The target is a DNA-binding protein from Fusobacterium, or possibly one domain of it.

Target sequence: MVNIQNPTELYILKRLKELSEEDQLLAEEMVRSLGEWCRVEEVASYLKKSTRSIYQRIANDEIISRHYGNSVIIFTRSLIFILEKRENWKRSK

Starting nanobody, numbered sequentially along the chain: EVQLVESGGGLVQAGESLRLSCAASGSISSLILFGWYRQPPGKQREGVAAISTSDKAKYAESVKGRFAISKANAKNTVYLQMNSLRPEDTAVYYCKVSNLSTAYWGQGTQVTVSS

Predicted starting complex, target first:
């Protein structure tokens, strides 16, 4: 489904095939919420980030995007690589 | 703020079963992943099983067919049914839950399987 347009996209797609079990589930949950491709405003709302920050990620080639008509759409699974996850150890103590 | 309470560990003989429970409380509405990890003696912690809010589950190869993860949403509790236990399943088992930004870990429960 994704036509590779540059080496950065190839790298992202390769890393997607190597996700851990946990990250595979996370990517699948994002797709269930947003679809395989989604709009920038949907990503911004979902991640609780500004649309400006999402466009910066696109400009930095951190995620896969395409123009579809007059819209920019994002390959949802590639969002896994821009999540800012923290671990809170000892919270149950 | 999420609090986790684990239970169900203990000492059993090879071939027996145990069920681990992990009750989550606090700010739990945003949680999307629920899982169990284990740390065998002298080894690094490893993933055992995970389940999503849509009830999709994944397992480590070493436990497929023997372990089953499930959730009781009304109780905000995640279970790990461990059947056909082997001595190599001996470990401290940890519950882990997460949303998009934060993961929370339980304190762990000891499972010991004697031969």
């Amino acid at each position: 489904m994704v036509n590779i347009q540059n080496p950065t996209e190839l790298y992202i797609l390769k890393r997607l095939k190597e996700l851990s079990e946990e990250d595979q589930l996370l990517a699948e949950e994002m797709v269930r919420s947003l679809g395989e491709w989604c709009r920038v405003e949907e990503v911004a709302s979902y991640l609780k980030k500004s649309t400006r920050s999402i466009y910066q990620r696109i400009a930095n080639d951190e995620i896969i995007s395409r123009h579809y008509g007059n819209s920019v759409i994002i390959f949802t699974r590639s969002l896994i690589f821009i999540l800012e996850k923290r671990e809170n150890w000892k919270r149950s103590k | 703020e999420v609090q986790l309470v684990e239970s169900g560990g203990g000492l059993v003989q090879a071939g027996e079963s145990l069920r681990l429970s992990c009750a989550a409380s606090g700010s739990i509405s945003s949680l999307i992943l629920f899982g169990w990890y284990r740390q065998p003696p002298g080894k690094q912690r490893e993933g055992v099983a995970a389940i999503s809010t849509s009830d999709k589950a994944k397992y480590a190869e070493s436990v497929k067919g023997r372990f089953a993860i499930s959730k009781a949403n009304a109780k905000n509790t995640v279970y790990l049914q461990m059947n056909s236990l082997r001595p190599e399943d001996t470990a401290v088992y940890y519950c882990k839950v997460s949303n998009l930004s934060t993961a929370y870990w339980g304190q762990g429960t000891q499972v010991t399987v004697s031969s």

All structures and outcomes here come from computer predictions of the binding interface, and none has been measured.

## Serine 101

What does S101->F do in the binder's CDR3? It is predicted to improve binding. Serine makes only a backbone hydrogen bond with target R86. Phenylalanine keeps that bond and lays its ring against target L47 and K48, probably burying more nonpolar surface. This mutant becomes the working design.

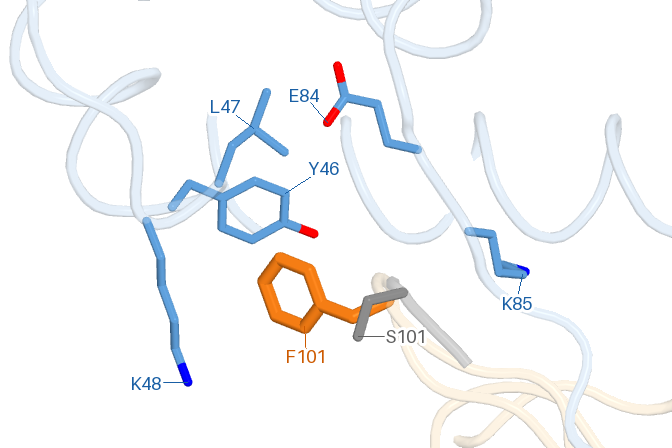
S101->F near target L47 and K48, with the old side chain in gray, the new one in orange and target residues in blue. The close-ups each come from a single predicted structure, whose polar contacts are dashed; the text follows the consensus of the predictions, so the two can differ.

## Lysine 58

How does K58->L in the binder's CDR2 fare? The mutant is expected to be a weaker binder. Leucine rests on target E21, Q24 and L25 as lysine does, but it has no hydrogen bond to Q24 and no positive charge to suit this acidic helix. K58 stays.

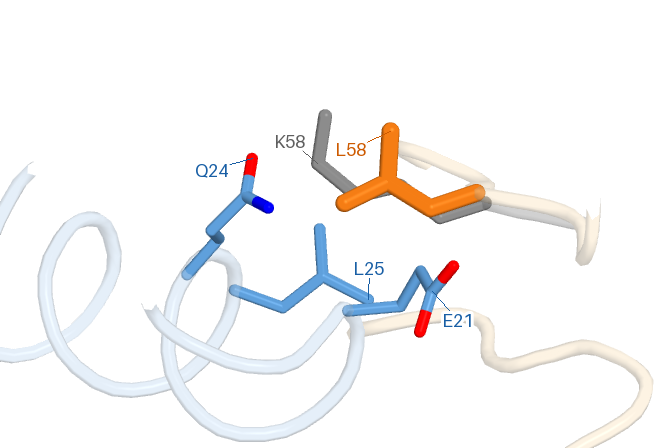
K58->L beside target E21, Q24 and L25.

## Isoleucine 51

What follows from I51->S in CDR2? It is predicted to impair binding severely. Both side chains only graze target L25, so direct contacts do not explain the drop. Isoleucine may support the binder's own fold, and it is retained.

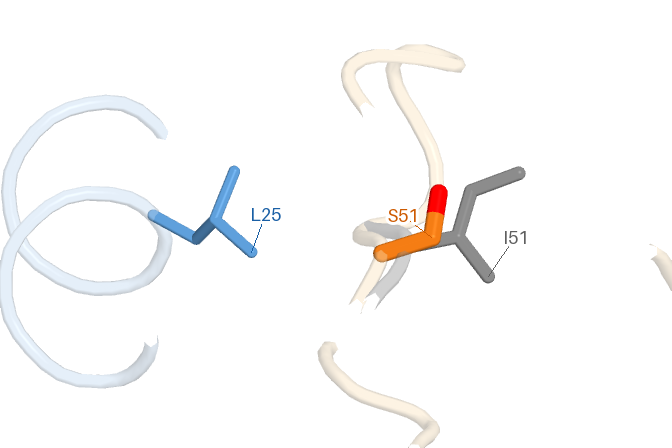
I51->S near target L25.

## Phenylalanine 101

What happens with F101->Q in CDR3? Binding is predicted to be impaired. The backbone bond to target R86 survives, but the contacts with L47 and K48 disappear. Polar glutamine, like serine, seems a poorer partner for that patch than an aromatic ring. The working design keeps F101.

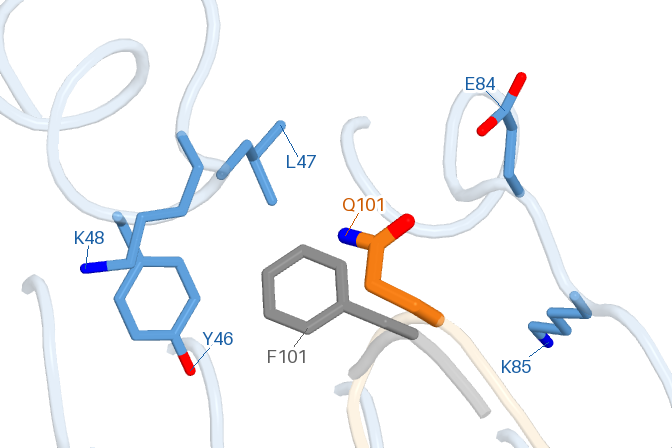
F101->Q near target L47 and K48.

## Serine 52

What is the effect of S52->I in CDR2? A much weaker binder is expected. Serine touches and hydrogen-bonds to target E29, whereas isoleucine leans on L25, and binder S54 loses its own bond to E29. Leaving that acidic side chain with fewer polar partners is a likely cost, and the edit is dropped.

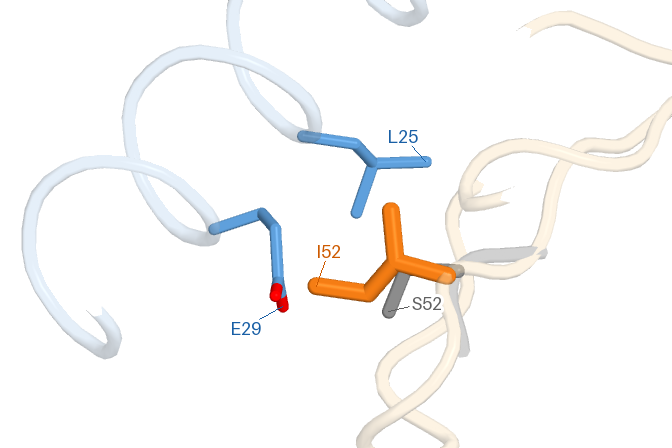
S52->I with target L25 and E29.

## Isoleucine 32

How does the binder respond to I32->D in CDR1? The edit is predicted to impair binding greatly. Isoleucine sits against target L26, while the mutant yields no reliable model of the complex, so its contacts are unknown. A negative charge plausibly suits neither that leucine nor nearby E29. I32 remains.

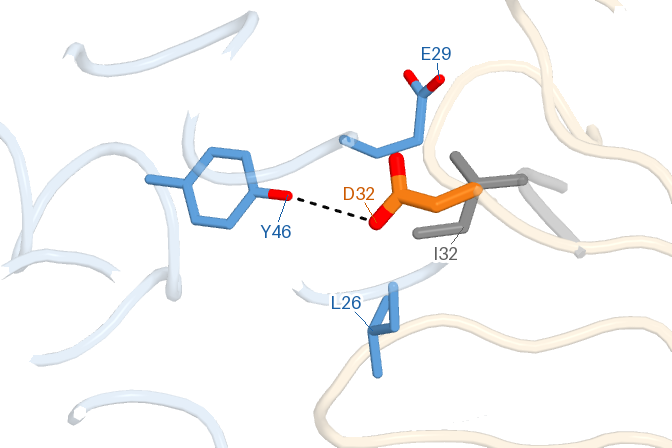
I32->D near target L26, E29 and Y46.

## Position 58 in CDR2

What does the edit K58->Y bring? This mutant is expected to be a far weaker binder. Tyrosine still touches target E21 and L25 and hydrogen-bonds to Q24, though it no longer packs against Q24. That bond alone therefore seems insufficient, and lysine's charge and flexibility may matter more. Lysine is kept.

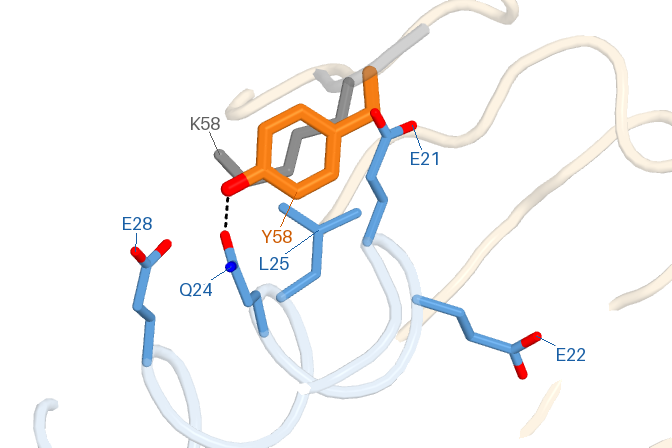
K58->Y beside target E21, Q24, L25 and E28.

## Leucine 100

How does L100->F in CDR3 turn out? It is predicted to impair binding sharply. Leucine contacts target M30 and Y46, and phenylalanine adds L26 and L83. The extra contacts do not account for the loss, although the ring may crowd its surroundings. The working design is unchanged.

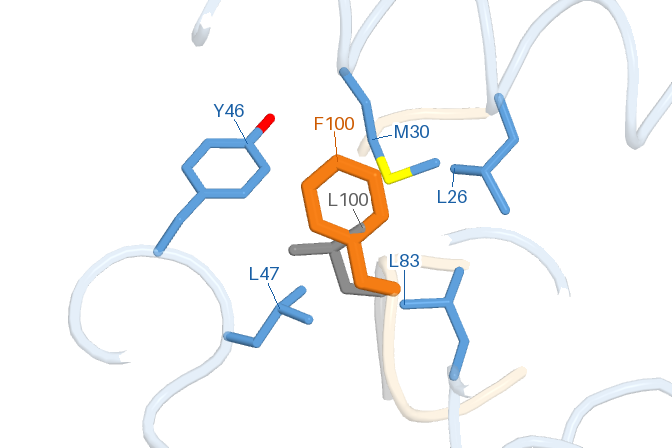
L100->F among target L26, M30, Y46 and L83.

## Leucine 33

What comes of L33->N in CDR1? A weaker binder is expected. Leucine covers target E22, L25 and L26. Asparagine touches only E22 and hydrogen-bonds to its backbone, which apparently cannot make up for uncovering the two leucines. The edit is set aside.

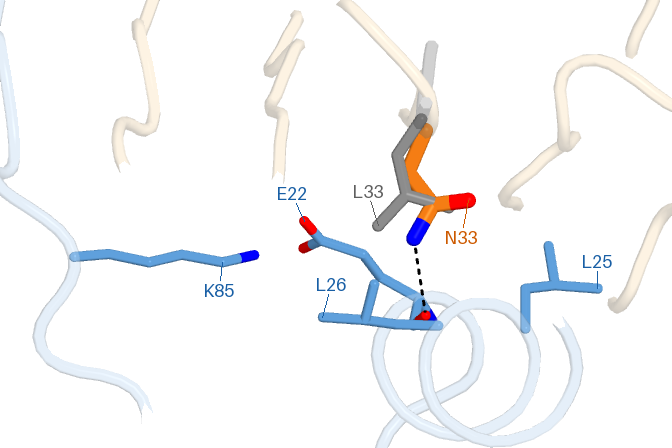
L33->N with target E22, L25 and L26.

## Threonine 102

What about T102->V in CDR3? Predicted binding stays about the same. Threonine brushes target K85, R86 and N88, and the similarly shaped valine rests against R86. Binder S98 gains a hydrogen bond to target E22, while binder I32 loses touch with target L26, so the shifts may offset each other. T102 stays.

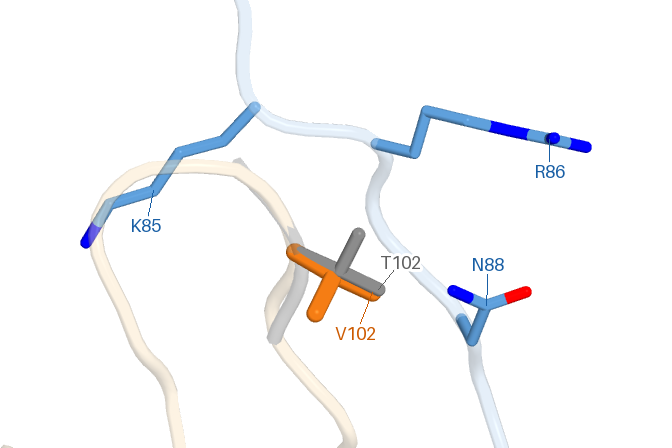
T102->V near target K85, R86 and N88.

## Valine at 58

Where does K58->V in CDR2 leave the binder? The edit is predicted to impair binding. Short, uncharged valine keeps contact with target E21 and L25 but no longer reaches Q24. Binder K56 forms a salt bridge with target E28, yet this seems not to compensate, and K58 is retained.

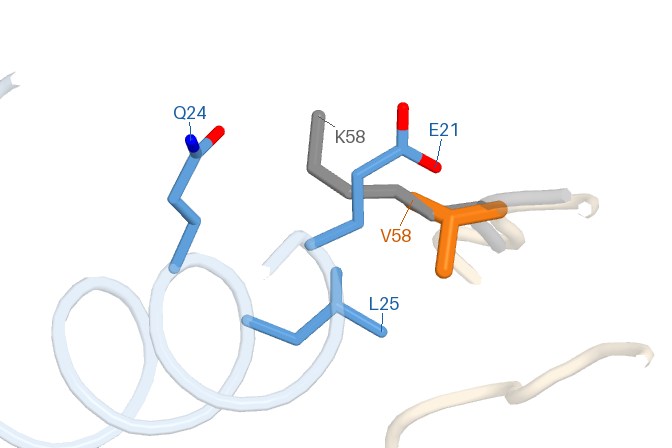
K58->V beside target E21, Q24 and L25.

## Methionine at 58

And K58->M, at the same position? Expect a much weaker binder. Methionine resembles lysine in shape and touches the same target residues, E21, Q24 and L25, without the hydrogen bond to Q24. Every replacement so far removes the positive charge, a plausible common cause, though contacts do not explain why some cost more than others. K58 remains.

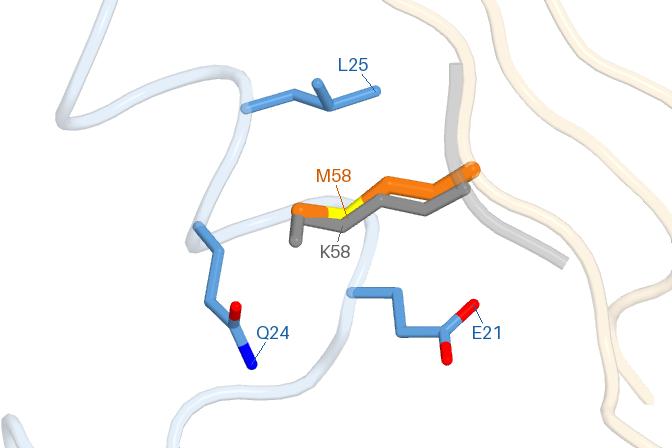
K58->M against target E21, Q24 and L25.

## Phenylalanine at 33

What does L33->F do in CDR1? Binding is predicted to be impaired. The ring keeps leucine's contacts with target E22, L25 and L26 and adds E29. However, binder I32 loses target L26 and binder S52 loses target E29, suggesting that the bulk displaces its neighbours. The edit is not carried forward.

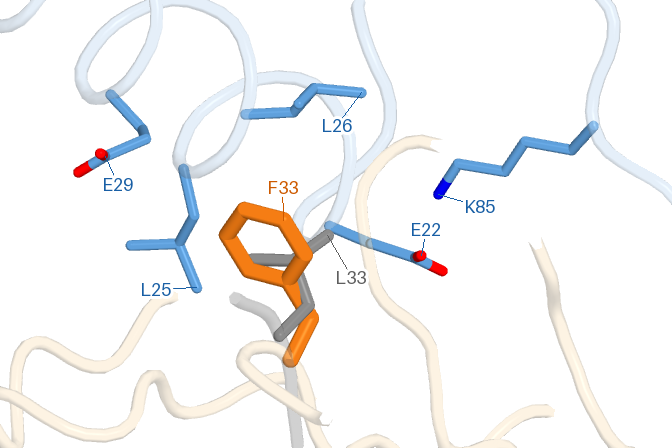
L33->F with target E22, L25, L26 and E29.

## Asparagine at 52

How does S52->N in CDR2 compare with the working design? It is expected to be a weaker binder. Although polar, asparagine trades serine's hydrogen bond to target E29 for contact with L25, as isoleucine does. Binder S54 also loses its bond to E29, and a new one from binder T53 seems not to make up the difference. Serine stays.

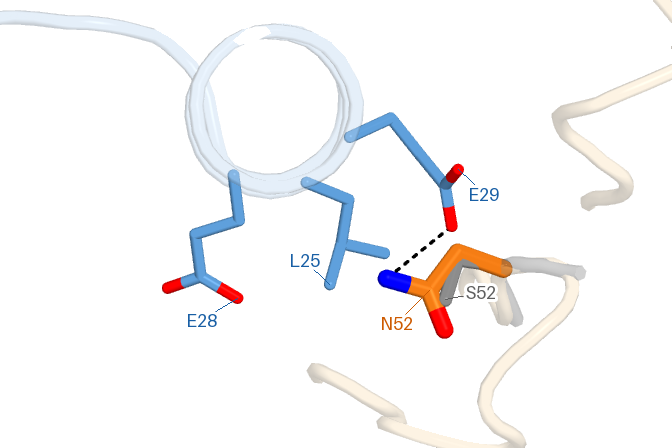
S52->N near target L25, E28 and E29.

## Valine at 33

What results from L33->V in CDR1? It is predicted to improve binding. Valine touches target E22, L25 and L26 just as leucine does, with less bulk. Binder I32, A50 and S52 gain contacts with target E29, E21 and L25 respectively, although binder S52 and K58 lose their hydrogen bonds. A compact nonpolar side chain may let the helix settle more snugly. This mutant is now the working design.

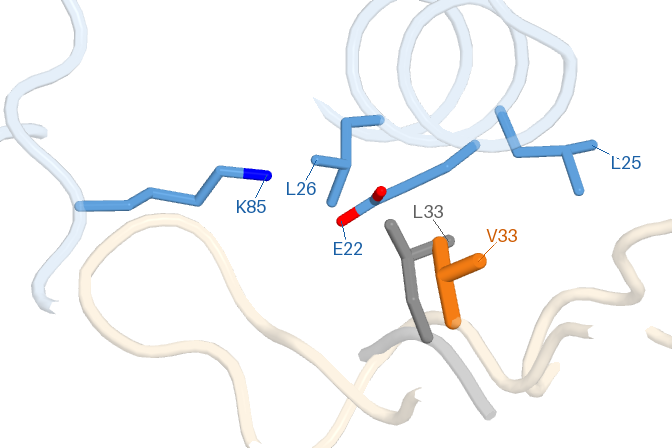
L33->V against target E22, L25 and L26.

## Tyrosine 59

What is the effect of Y59->F in CDR2? Predicted binding hardly changes. Either ring only skims target E21, so the hydroxyl probably contributes little. Binder K56 loses contact with target L25 and E28 at no evident cost. Y59 is kept.

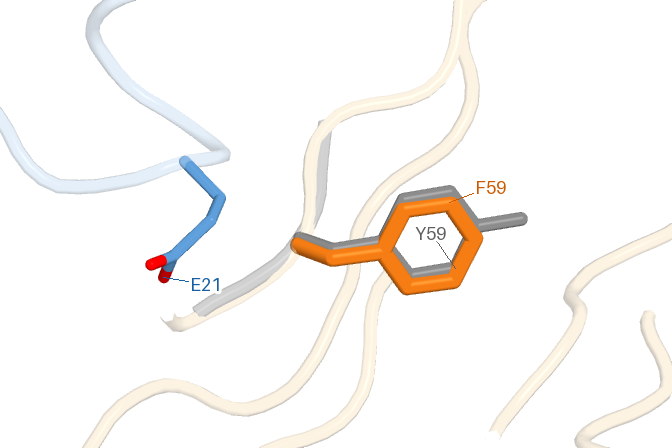
Y59->F near target E21.

## Position 100 in CDR3

How does L100->F fare with V33 in place? This time the mutant is expected to be a stronger binder. Leucine contacts target L26, M30 and Y46, and phenylalanine extends this to E29, L47 and L83. The only sequence difference from the earlier L100->F mutant is at binder position 33. Since positions 33 and 100 both touch target L26, the smaller valine may leave room for the ring. F100 joins the working design.

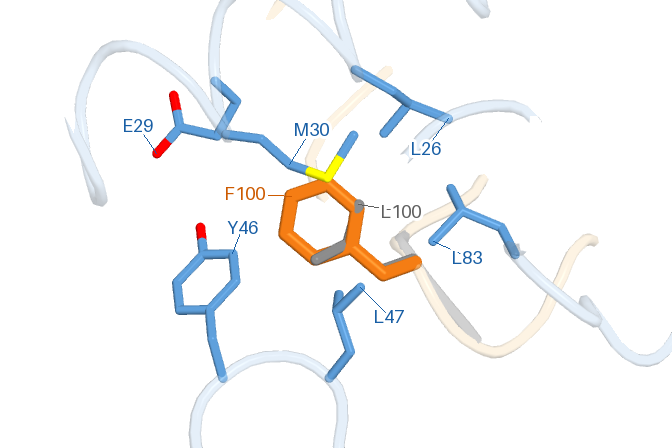
L100->F among target L26, E29, M30, Y46, L47 and L83.

## Arginine at 52

What happens with S52->R in CDR2? Binding is predicted to be essentially unchanged. In this working design, serine rests on target L25 and has no bond to E29 to lose. Arginine keeps the L25 contact and forms a salt bridge with E29, but it also approaches positively charged target R32, so attraction and repulsion may cancel. S52 remains.

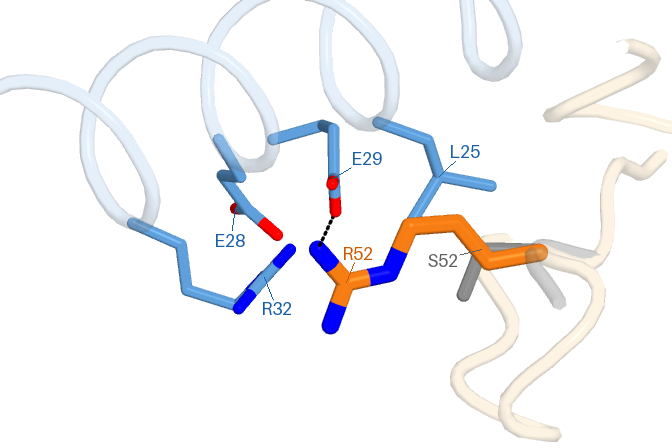
S52->R with target L25, E29 and R32.

## Asparagine 99

What does N99->L do in CDR3? It is predicted to impair binding substantially. Both residues make only glancing contact with target L26 and K85. However, binder F100 loses target E29 and binder F101 loses target K48, so asparagine may help shape the loop that presents the two rings. The edit is dropped.

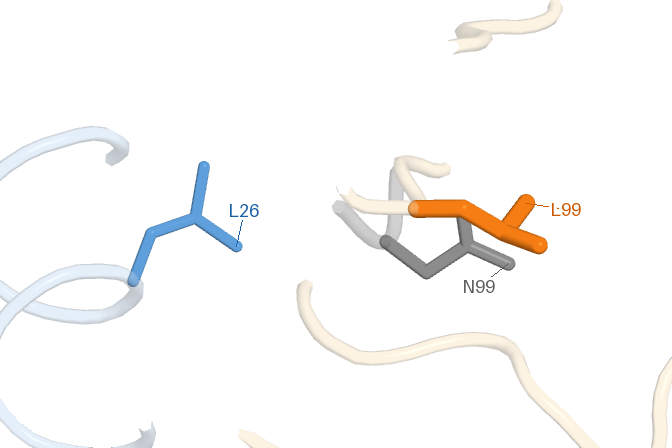
N99->L near target L26.

## The resulting design

The best design overall carries S101->F, L33->V and L100->F, and it is expected to be a much stronger binder than the start, with a confidently modelled interface.

Final sequence: EVQLVESGGGLVQAGESLRLSCAASGSISSLIVFGWYRQPPGKQREGVAAISTSDKAKYAESVKGRFAISKANAKNTVYLQMNSLRPEDTAVYYCKVSNFFTAYWGQGTQVTVSS

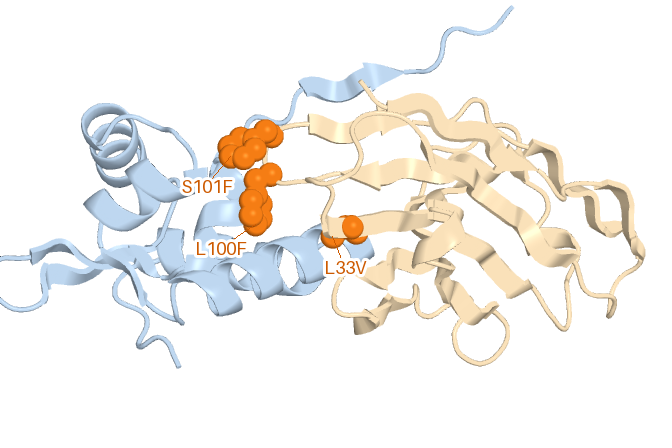
The final complex, with the target in pale blue, the binder in pale orange and the side chains that differ from the start as orange spheres.

## What this target wants

The predictions favor nonpolar side chains of well-matched size over target L25 and L26: isoleucine at binder position 32 and compact valine at 33. They favor phenylalanine at binder 101, against target L47 and K48, and at 100, against the patch around M30, Y46 and L83. The ring at 100, however, helps with V33 and hurts with L33.

Along the target's acidic helix, they favor lysine at binder 58, which in the final model touches E21, Q24 and L25 and pairs with E28. Serine suits binder 52, with arginine about equal once V33 and F100 are present. The final model also relies on contacts that no edit tests: binder Y37 and K96 engage target E22, and the backbone of binder A103 and W105 pairs with the target between R86 and K90.

In the binder, the predictions argue against aspartate at 32, polar or bulky residues at 33, isoleucine or asparagine at 52, uncharged residues at 58 and polar ones at 101. They also favor keeping I51 and N99, which seem to matter despite scarcely meeting the target.